# Nanobody variants against a DGC domain protein from Methanomicrobiales

Target, DGC domain protein: MPIVLITCSGLSNVGRLTEQVGRQILTRRPGRVEWVRAQAGPKAIADAVAEASCVFVLDGCKDCCGSKKADEAGVKPSIRLMATKLGIVKDSRAEVRYDEIEAIQNATDLL

Starting nanobody, numbered sequentially: EVQLVESGGGLVQAGGSLRLSCVASGINISNNVMAWYRQPPGNERDWVATITKRSTRYADSVKGRFTVSRDNAKNTLYLQMNSLEPEDTATYYCWDNLYDIWGQGTLVTVSS

Co-folded model of the target and the binder:
Amino acid sequence: MPIVLITCSGLSNVGRLTEQVGRQILTRRPGRVEWVRAQAGPKAIADAVAEASCVFVLDGCKDCCGSKKADEAGVKPSIRLMATKLGIVKDSRAEVRYDEIEAIQNATDLL
Amino acid sequence: EVQLVESGGGLVQAGGSLRLSCVASGINISNNVMAWYRQPPGNERDWVATITKRSTRYADSVKGRFTVSRDNAKNTLYLQMNSLEPEDTATYYCWDNLYDIWGQGTLVTVSS
């Protein structure tokens, strides 16, 4: 009964941050989650969550691309986090920083 | 009935200290992702600090001066504010991520 983690696919630093968090969780805790990117679309999301025990959505900012794709798939997240609500500054010119990855990973409590 | 209630605000001179409390009722805040925000007069609500199960994180403007902590037995979140500056003048709010609820705020005024 997997935990499904849905991440934002935006091109800004906060969108890329959500994907890097997903990638890190898969690398450091294989089998902990099934990772689905929002760009995979609502059908892929619906298929992934069909057997899920818990659905996490990790959005970068108020654009909520992960949450919107979950809504299109008819999925209500169990837990939702938004990087900018946790103090990460959206800046499309900025690189993702390691301390930001750690902050969001700690908030997920998936490691 | 789910509530967060902030207290401990007031008038303080620059260089002073205050401790804010956020008492939760109707929910258990242990291990929740929670944050402090502040809204300076006439401005947007700004992030101050986050506490998770395992970590804390601070805005650069308050790092080293403010400390967020939690007493699970009292179901209370705290913000210890030291070396206060006039720029810290704001209404301070606590927020719980799981329930997406805010307190009503407590006003902190720092005079020079």

The structures and binding effects described here are computed predictions, and only experiments could confirm them.

## R57E and D100L

Together, R57E and D100L are predicted to weaken binding greatly. In the parent sequence, CDR2 residue R57 hydrogen-bonds to the backbone of target L86 and G87, and CDR3 residue D100 forms a salt bridge with target K85. Glutamate would remove a like-charge pairing with target R97, but it cannot donate those hydrogen bonds, and leucine cannot pair with lysine. The variant has no reliable pose, so the starting sequence stays.

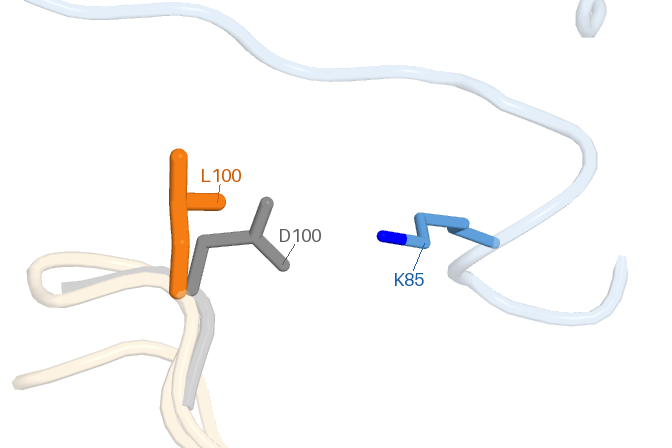
D100L beside target K85, overlaid on the parent pose, with the old side chain gray, the new one orange and target residues blue. Each close-up shows one of several predicted models, with close polar atoms joined by dashes; the text goes by what most predictions agree on, which may be fewer bonds.

## T50I and S55A

The variant with T50I and S55A ranks far lower and is dropped. In the parent's CDR2, T50 only grazes target L86, while S55 rests against target N106 and hydrogen-bonds to it. Alanine lacks that hydroxyl, and isoleucine adds bulk near L86. Either could matter, but no dependable complex emerges to distinguish them.

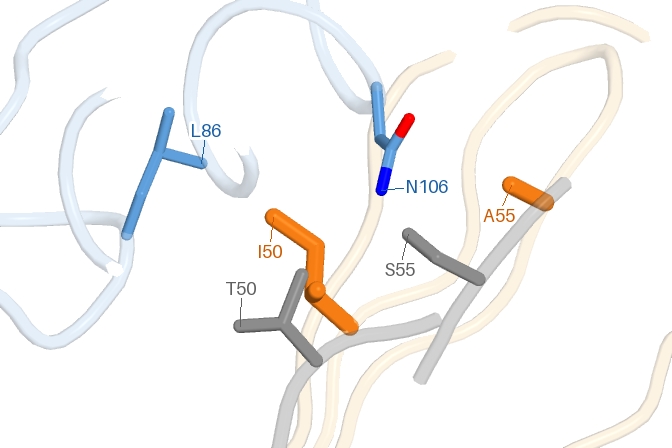
S55A and T50I with target L86 and N106.

## R54K and R57Y

Predicted affinity falls sharply with R54K and R57Y, and the parent sequence stays. Lysine keeps the charge that lets binder R54 pair with target D109, whereas tyrosine is a poor mimic of the R57 guanidinium that bonds to the target backbone. That makes R57Y the likelier cause, though the changes are not separated and the pose is uncertain.

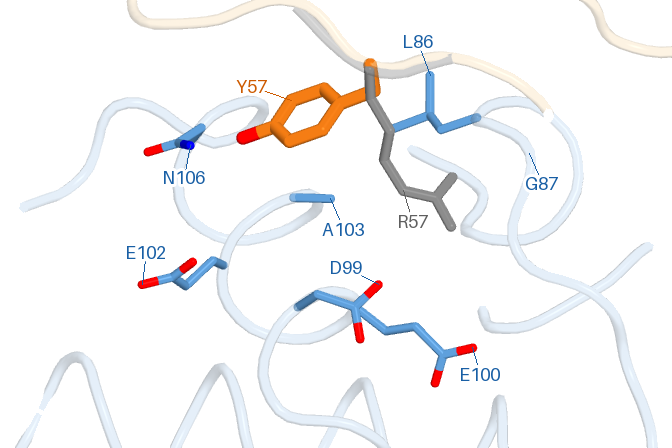
R57Y overlaid on the parent pose, near target L86, G87, A103 and N106.

## V33L, T52Y and W95E

Combining V33L, T52Y and W95E is predicted to destabilize the complex severely. Binder V33, in CDR1, and T52, in CDR2, both sit against target A107, with T52 also touching N106. Larger residues may crowd this helix, while glutamate replaces the broad CDR3 ring lying on target K85 and L86. The variant finds no convincing pose and is set aside.

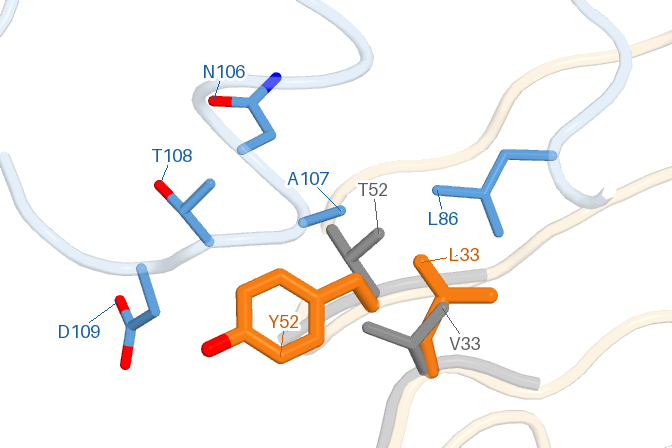
T52Y and V33L overlaid on the parent pose, with target L86 and N106 to D109.

## N28D

On its own, N28D ranks lower, so the parent sequence is retained. This CDR1 position makes no lasting contact with the target as either asparagine or aspartate. The contacts do not explain the result.

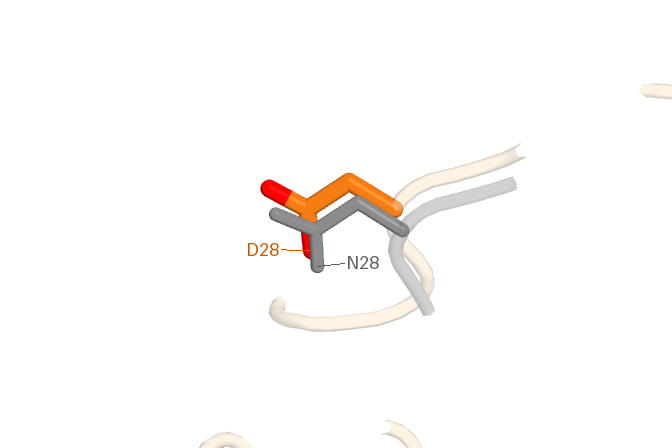
N28D, with no target residue close enough to be drawn.

## T52K and N97G

T52K with N97G is predicted to weaken binding substantially and is not kept. Lysine puts a long, charged chain where the compact T52 meets target N106 and A107. Glycine removes the CDR3 side chain at N97, a residue that hydrogen-bonds to the backbone of target R80, and may loosen the loop. With no settled pose, both explanations remain tentative.

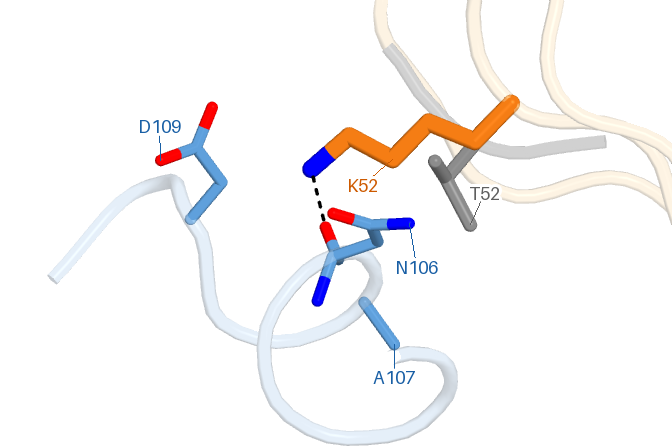
T52K with target N106, A107 and D109.

## N32E, K53R and S55G

With N32E, K53R and S55G, the variant ranks far lower, and no binding mode can be assigned with confidence. Binder N32, in CDR1, has no persistent target contact, and arginine could in principle preserve the salt bridge from K53 to target D109. Glycine gives up the S55 side chain at target N106 and makes CDR2 more flexible, a plausible but unisolated cause. The parent sequence stays.

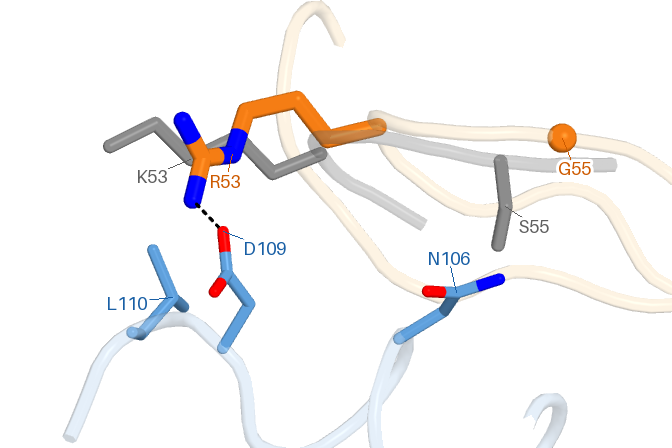
K53R and S55G with target N106, D109 and L110.

## V33L, T50W and R57G

Predicted affinity drops steeply for V33L, T50W and R57G, which are discarded. The first two enlarge binder residues facing target A107 and L86, and the third removes the arginine that bonds to the backbone of target L86 and G87. Crowding and lost hydrogen bonds could both contribute, but the pose is too uncertain to tell.

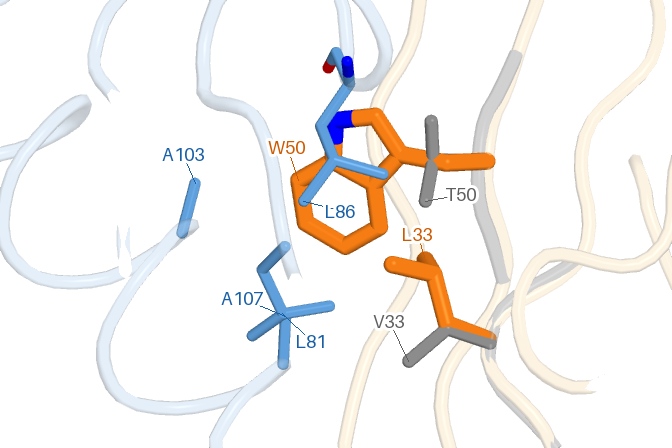
V33L and T50W overlaid on the parent pose, with target L81, L86, A103 and A107.

## K53R and R54I

K53R and R54I together are predicted to strengthen binding. Previously, both CDR2 residues formed salt bridges with target D109. Now R53 keeps that pairing and also touches target L110, while I54 trades its charge for packing against target N106 and D109. Binder R57 also gains contact with target A103.

One positive partner may be enough for D109, leaving the neighboring position free to cover the surface. Neither change can take the credit alone, and both enter the parent sequence.

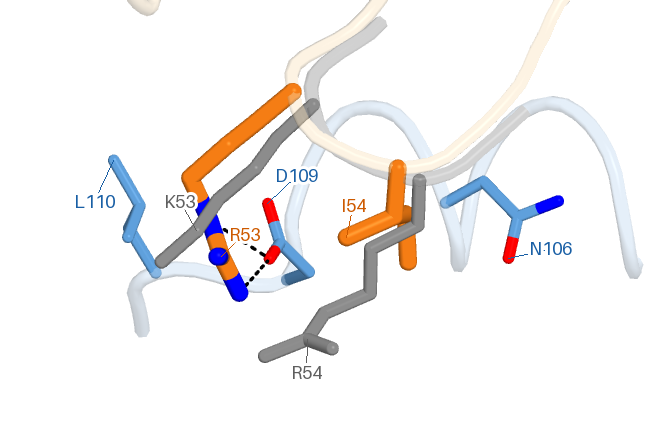
R54I and K53R with target N106, D109 and L110.

## I54R and S55G

The pair I54R and S55G ranks far lower than the new parent sequence and is dropped. Binder R54 still lies against target N106 and D109 and regains the salt bridge, but it also comes close to the like charge of target R28. G55 loses the contact that serine made with N106. Repulsion and a looser loop may outweigh the restored ion pair.

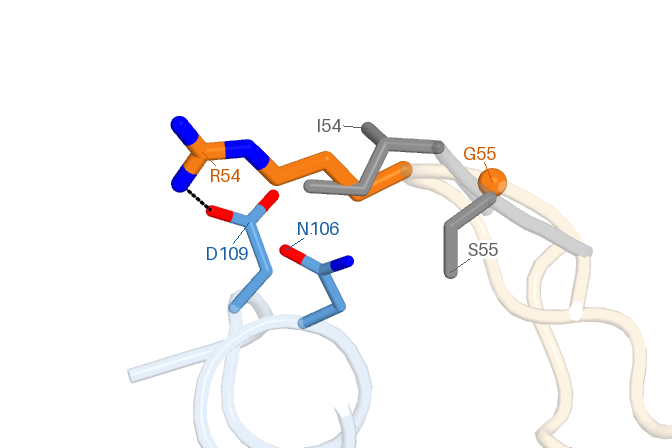
I54R and S55G with target N106 and D109.

## T50W

T50W alone is predicted to destabilize the complex severely, so threonine stays. Although binder T50 only brushes target L86, the variant with tryptophan has no reliable pose. The likely reason is that the gap is too small for an indole ring. A light contact does not necessarily mean there is much room to fill.

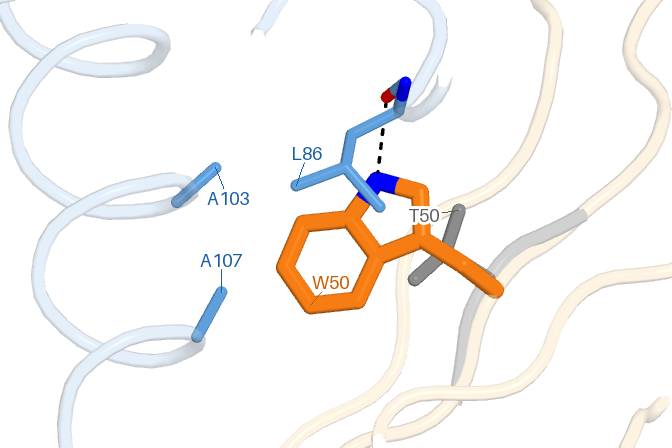
T50W with target L86, A103 and A107.

## T52S and D100S

Predicted affinity falls a long way with T52S and D100S, leaving the parent sequence unchanged. Serine at binder position 52 keeps the hydroxyl but loses a methyl group beside target N106 and A107. At position 100 it removes the charge that pairs with target K85. Both variants that replace D100 lack a clear pose, which suggests the salt bridge matters, though each carries another change.

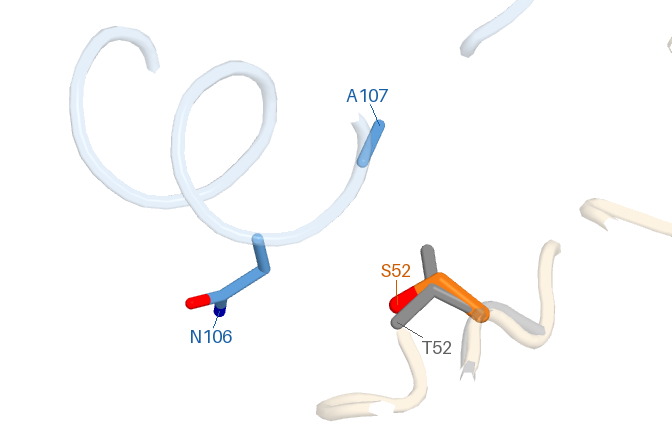
T52S overlaid on the parent pose, with target N106 and A107.

## N97R

The single change N97R is predicted to strengthen binding. Asparagine hydrogen-bonded to the backbone of target R80. Arginine instead lies along target strand residues F56, I79 and L81 and hydrogen-bonds to the backbone of A107 and T108. It probably suits this site because its long stem can cover nonpolar side chains while its tip reaches carbonyls at the end of the helix.

Elsewhere, binder L98 gains contact with target I79, and R53 bonds to the backbone of target L111. Packing is lost from binder T52 to A107, R53 to L110 and I54 to D109. N97R joins the parent sequence.

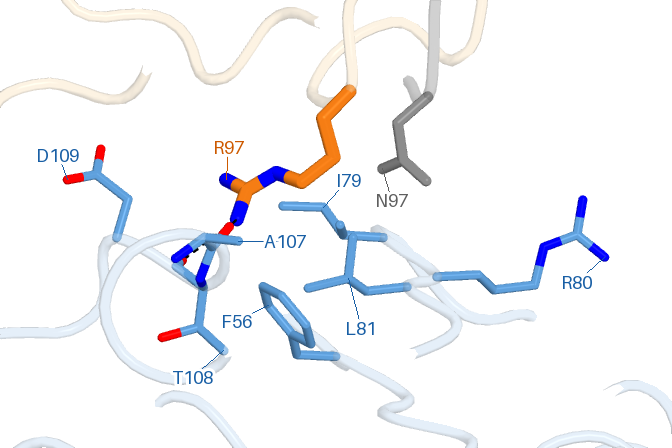
N97R with target F56, I79 to L81 and A107 to D109.

## V33E and S55T

V33E with S55T ranks far lower and is not carried forward. Glutamate brings a charge to the nonpolar contact between binder V33 and target A107, where burying it would probably be costly. Threonine could keep the S55 hydrogen bond to target N106, but adds a branch. No trustworthy pose shows which change is responsible.

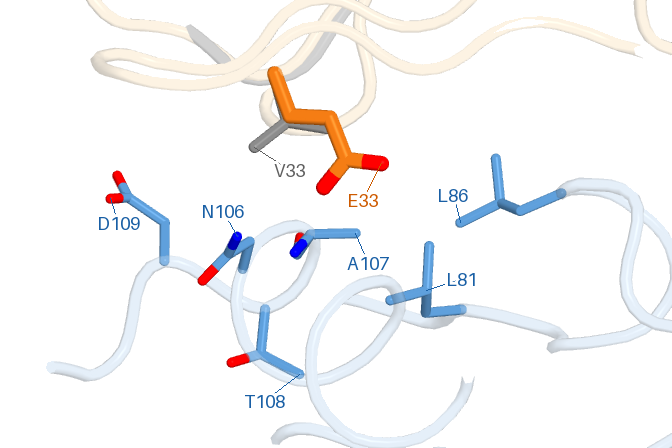
V33E overlaid on the parent pose, with target L81, L86 and N106 to D109.

## R97K and L98H

R97K and L98H are predicted to weaken binding markedly, and the parent sequence stands. Lysine preserves the charge of binder R97 but lacks the flat, branched tip that can bond to both target A107 and T108. Histidine makes the L98 contact with target I79 more polar. The pose is unresolved, so charge alone may not suffice at position 97, or the histidine may be at fault.

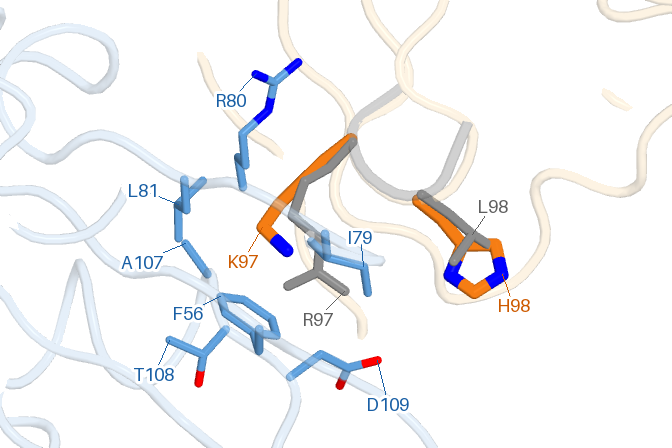
R97K and L98H overlaid on the parent pose, with target F56, I79 to L81 and A107 to D109.

## V33H, I54Y and R97L

Predicted affinity is much lower with V33H, I54Y and R97L, so none is kept. Rings replace the binder's aliphatic side chains against target A107 and N106. Leucine at position 97 might suit target F56, I79 and L81, but its side chain cannot hydrogen-bond to the helix end. Without a credible pose, the effects cannot be separated.

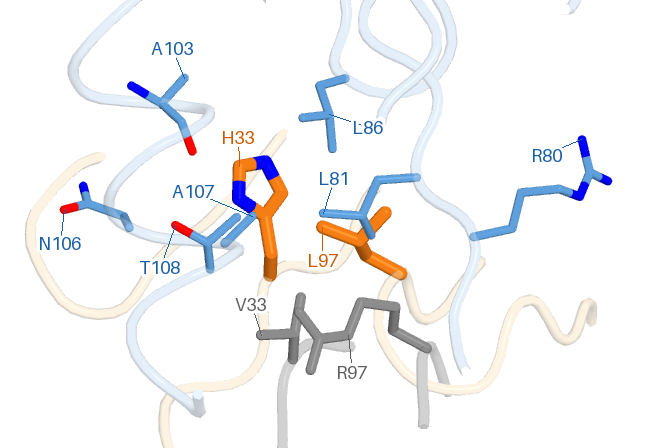
R97L and V33H with target R80, L81, L86, A103 and N106 to T108.

## N28D, N32E and T50N

The variant with N28D, N32E and T50N ranks higher, and all three changes are kept. Binder N50 packs against target L86, which threonine only skimmed. T52 recovers its contact with target A107, while S55 loses its hydrogen bond to target N106. Neither D28 nor E32 makes a sustained target contact.

Asparagine may fill the gap beside L86 without crowding it, and N28D ranked lower alone on the starting sequence. Still, no variant isolates T50N, so its share of the gain is uncertain.

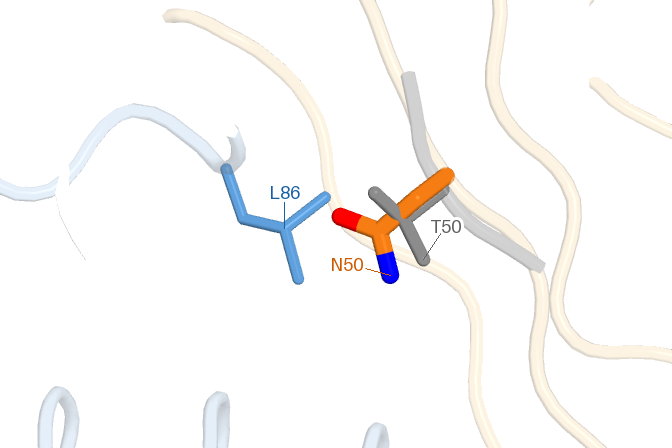
T50N with target L86.

## The final sequence

The best design overall carries N28D, N32E, T50N, K53R, R54I and N97R. It ranks far higher than the start, and its interface is predicted with confidence.

Final nanobody: EVQLVESGGGLVQAGGSLRLSCVASGIDISNEVMAWYRQPPGNERDWVANITRISTRYADSVKGRFTVSRDNAKNTLYLQMNSLEPEDTATYYCWDRLYDIWGQGTLVTVSS

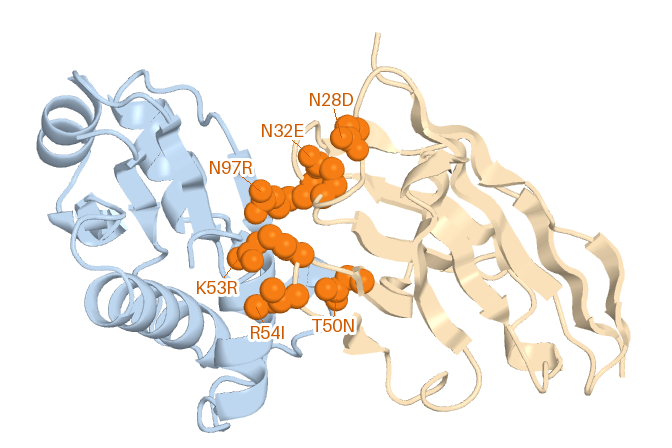
The final complex, with the target pale blue, the binder pale orange and the side chains that differ from the start as orange spheres.

## What the predictions favor

At target K85 to G87, the predictions favor aromatic framework residues supported by polar contacts. Binder Y37, W95 and W102 pack against K85, Y37 also bonds to its backbone, and D100 supplies the opposite charge. W47 covers L86 and G87, a modest side chain such as N50 fits beside L86, and R57 bonds to the L86 backbone while touching A103.

Along the target helix at N106 and A107, they favor compact, uncharged binder residues: V33, T52 and I54. Target D109 appears well served by a single cation, R53. The clearest individual gain is binder R97, which combines nonpolar packing on target F56, I79 and L81 with hydrogen bonds to the helix end, while neighboring L98 also covers I79.

The predictions argue most directly against tryptophan at binder position 50. They also discourage bulk or charge at 33 and 52, shrinking S55, and replacing R57, R97 or D100, although these cautions rest on variants with several changes at once.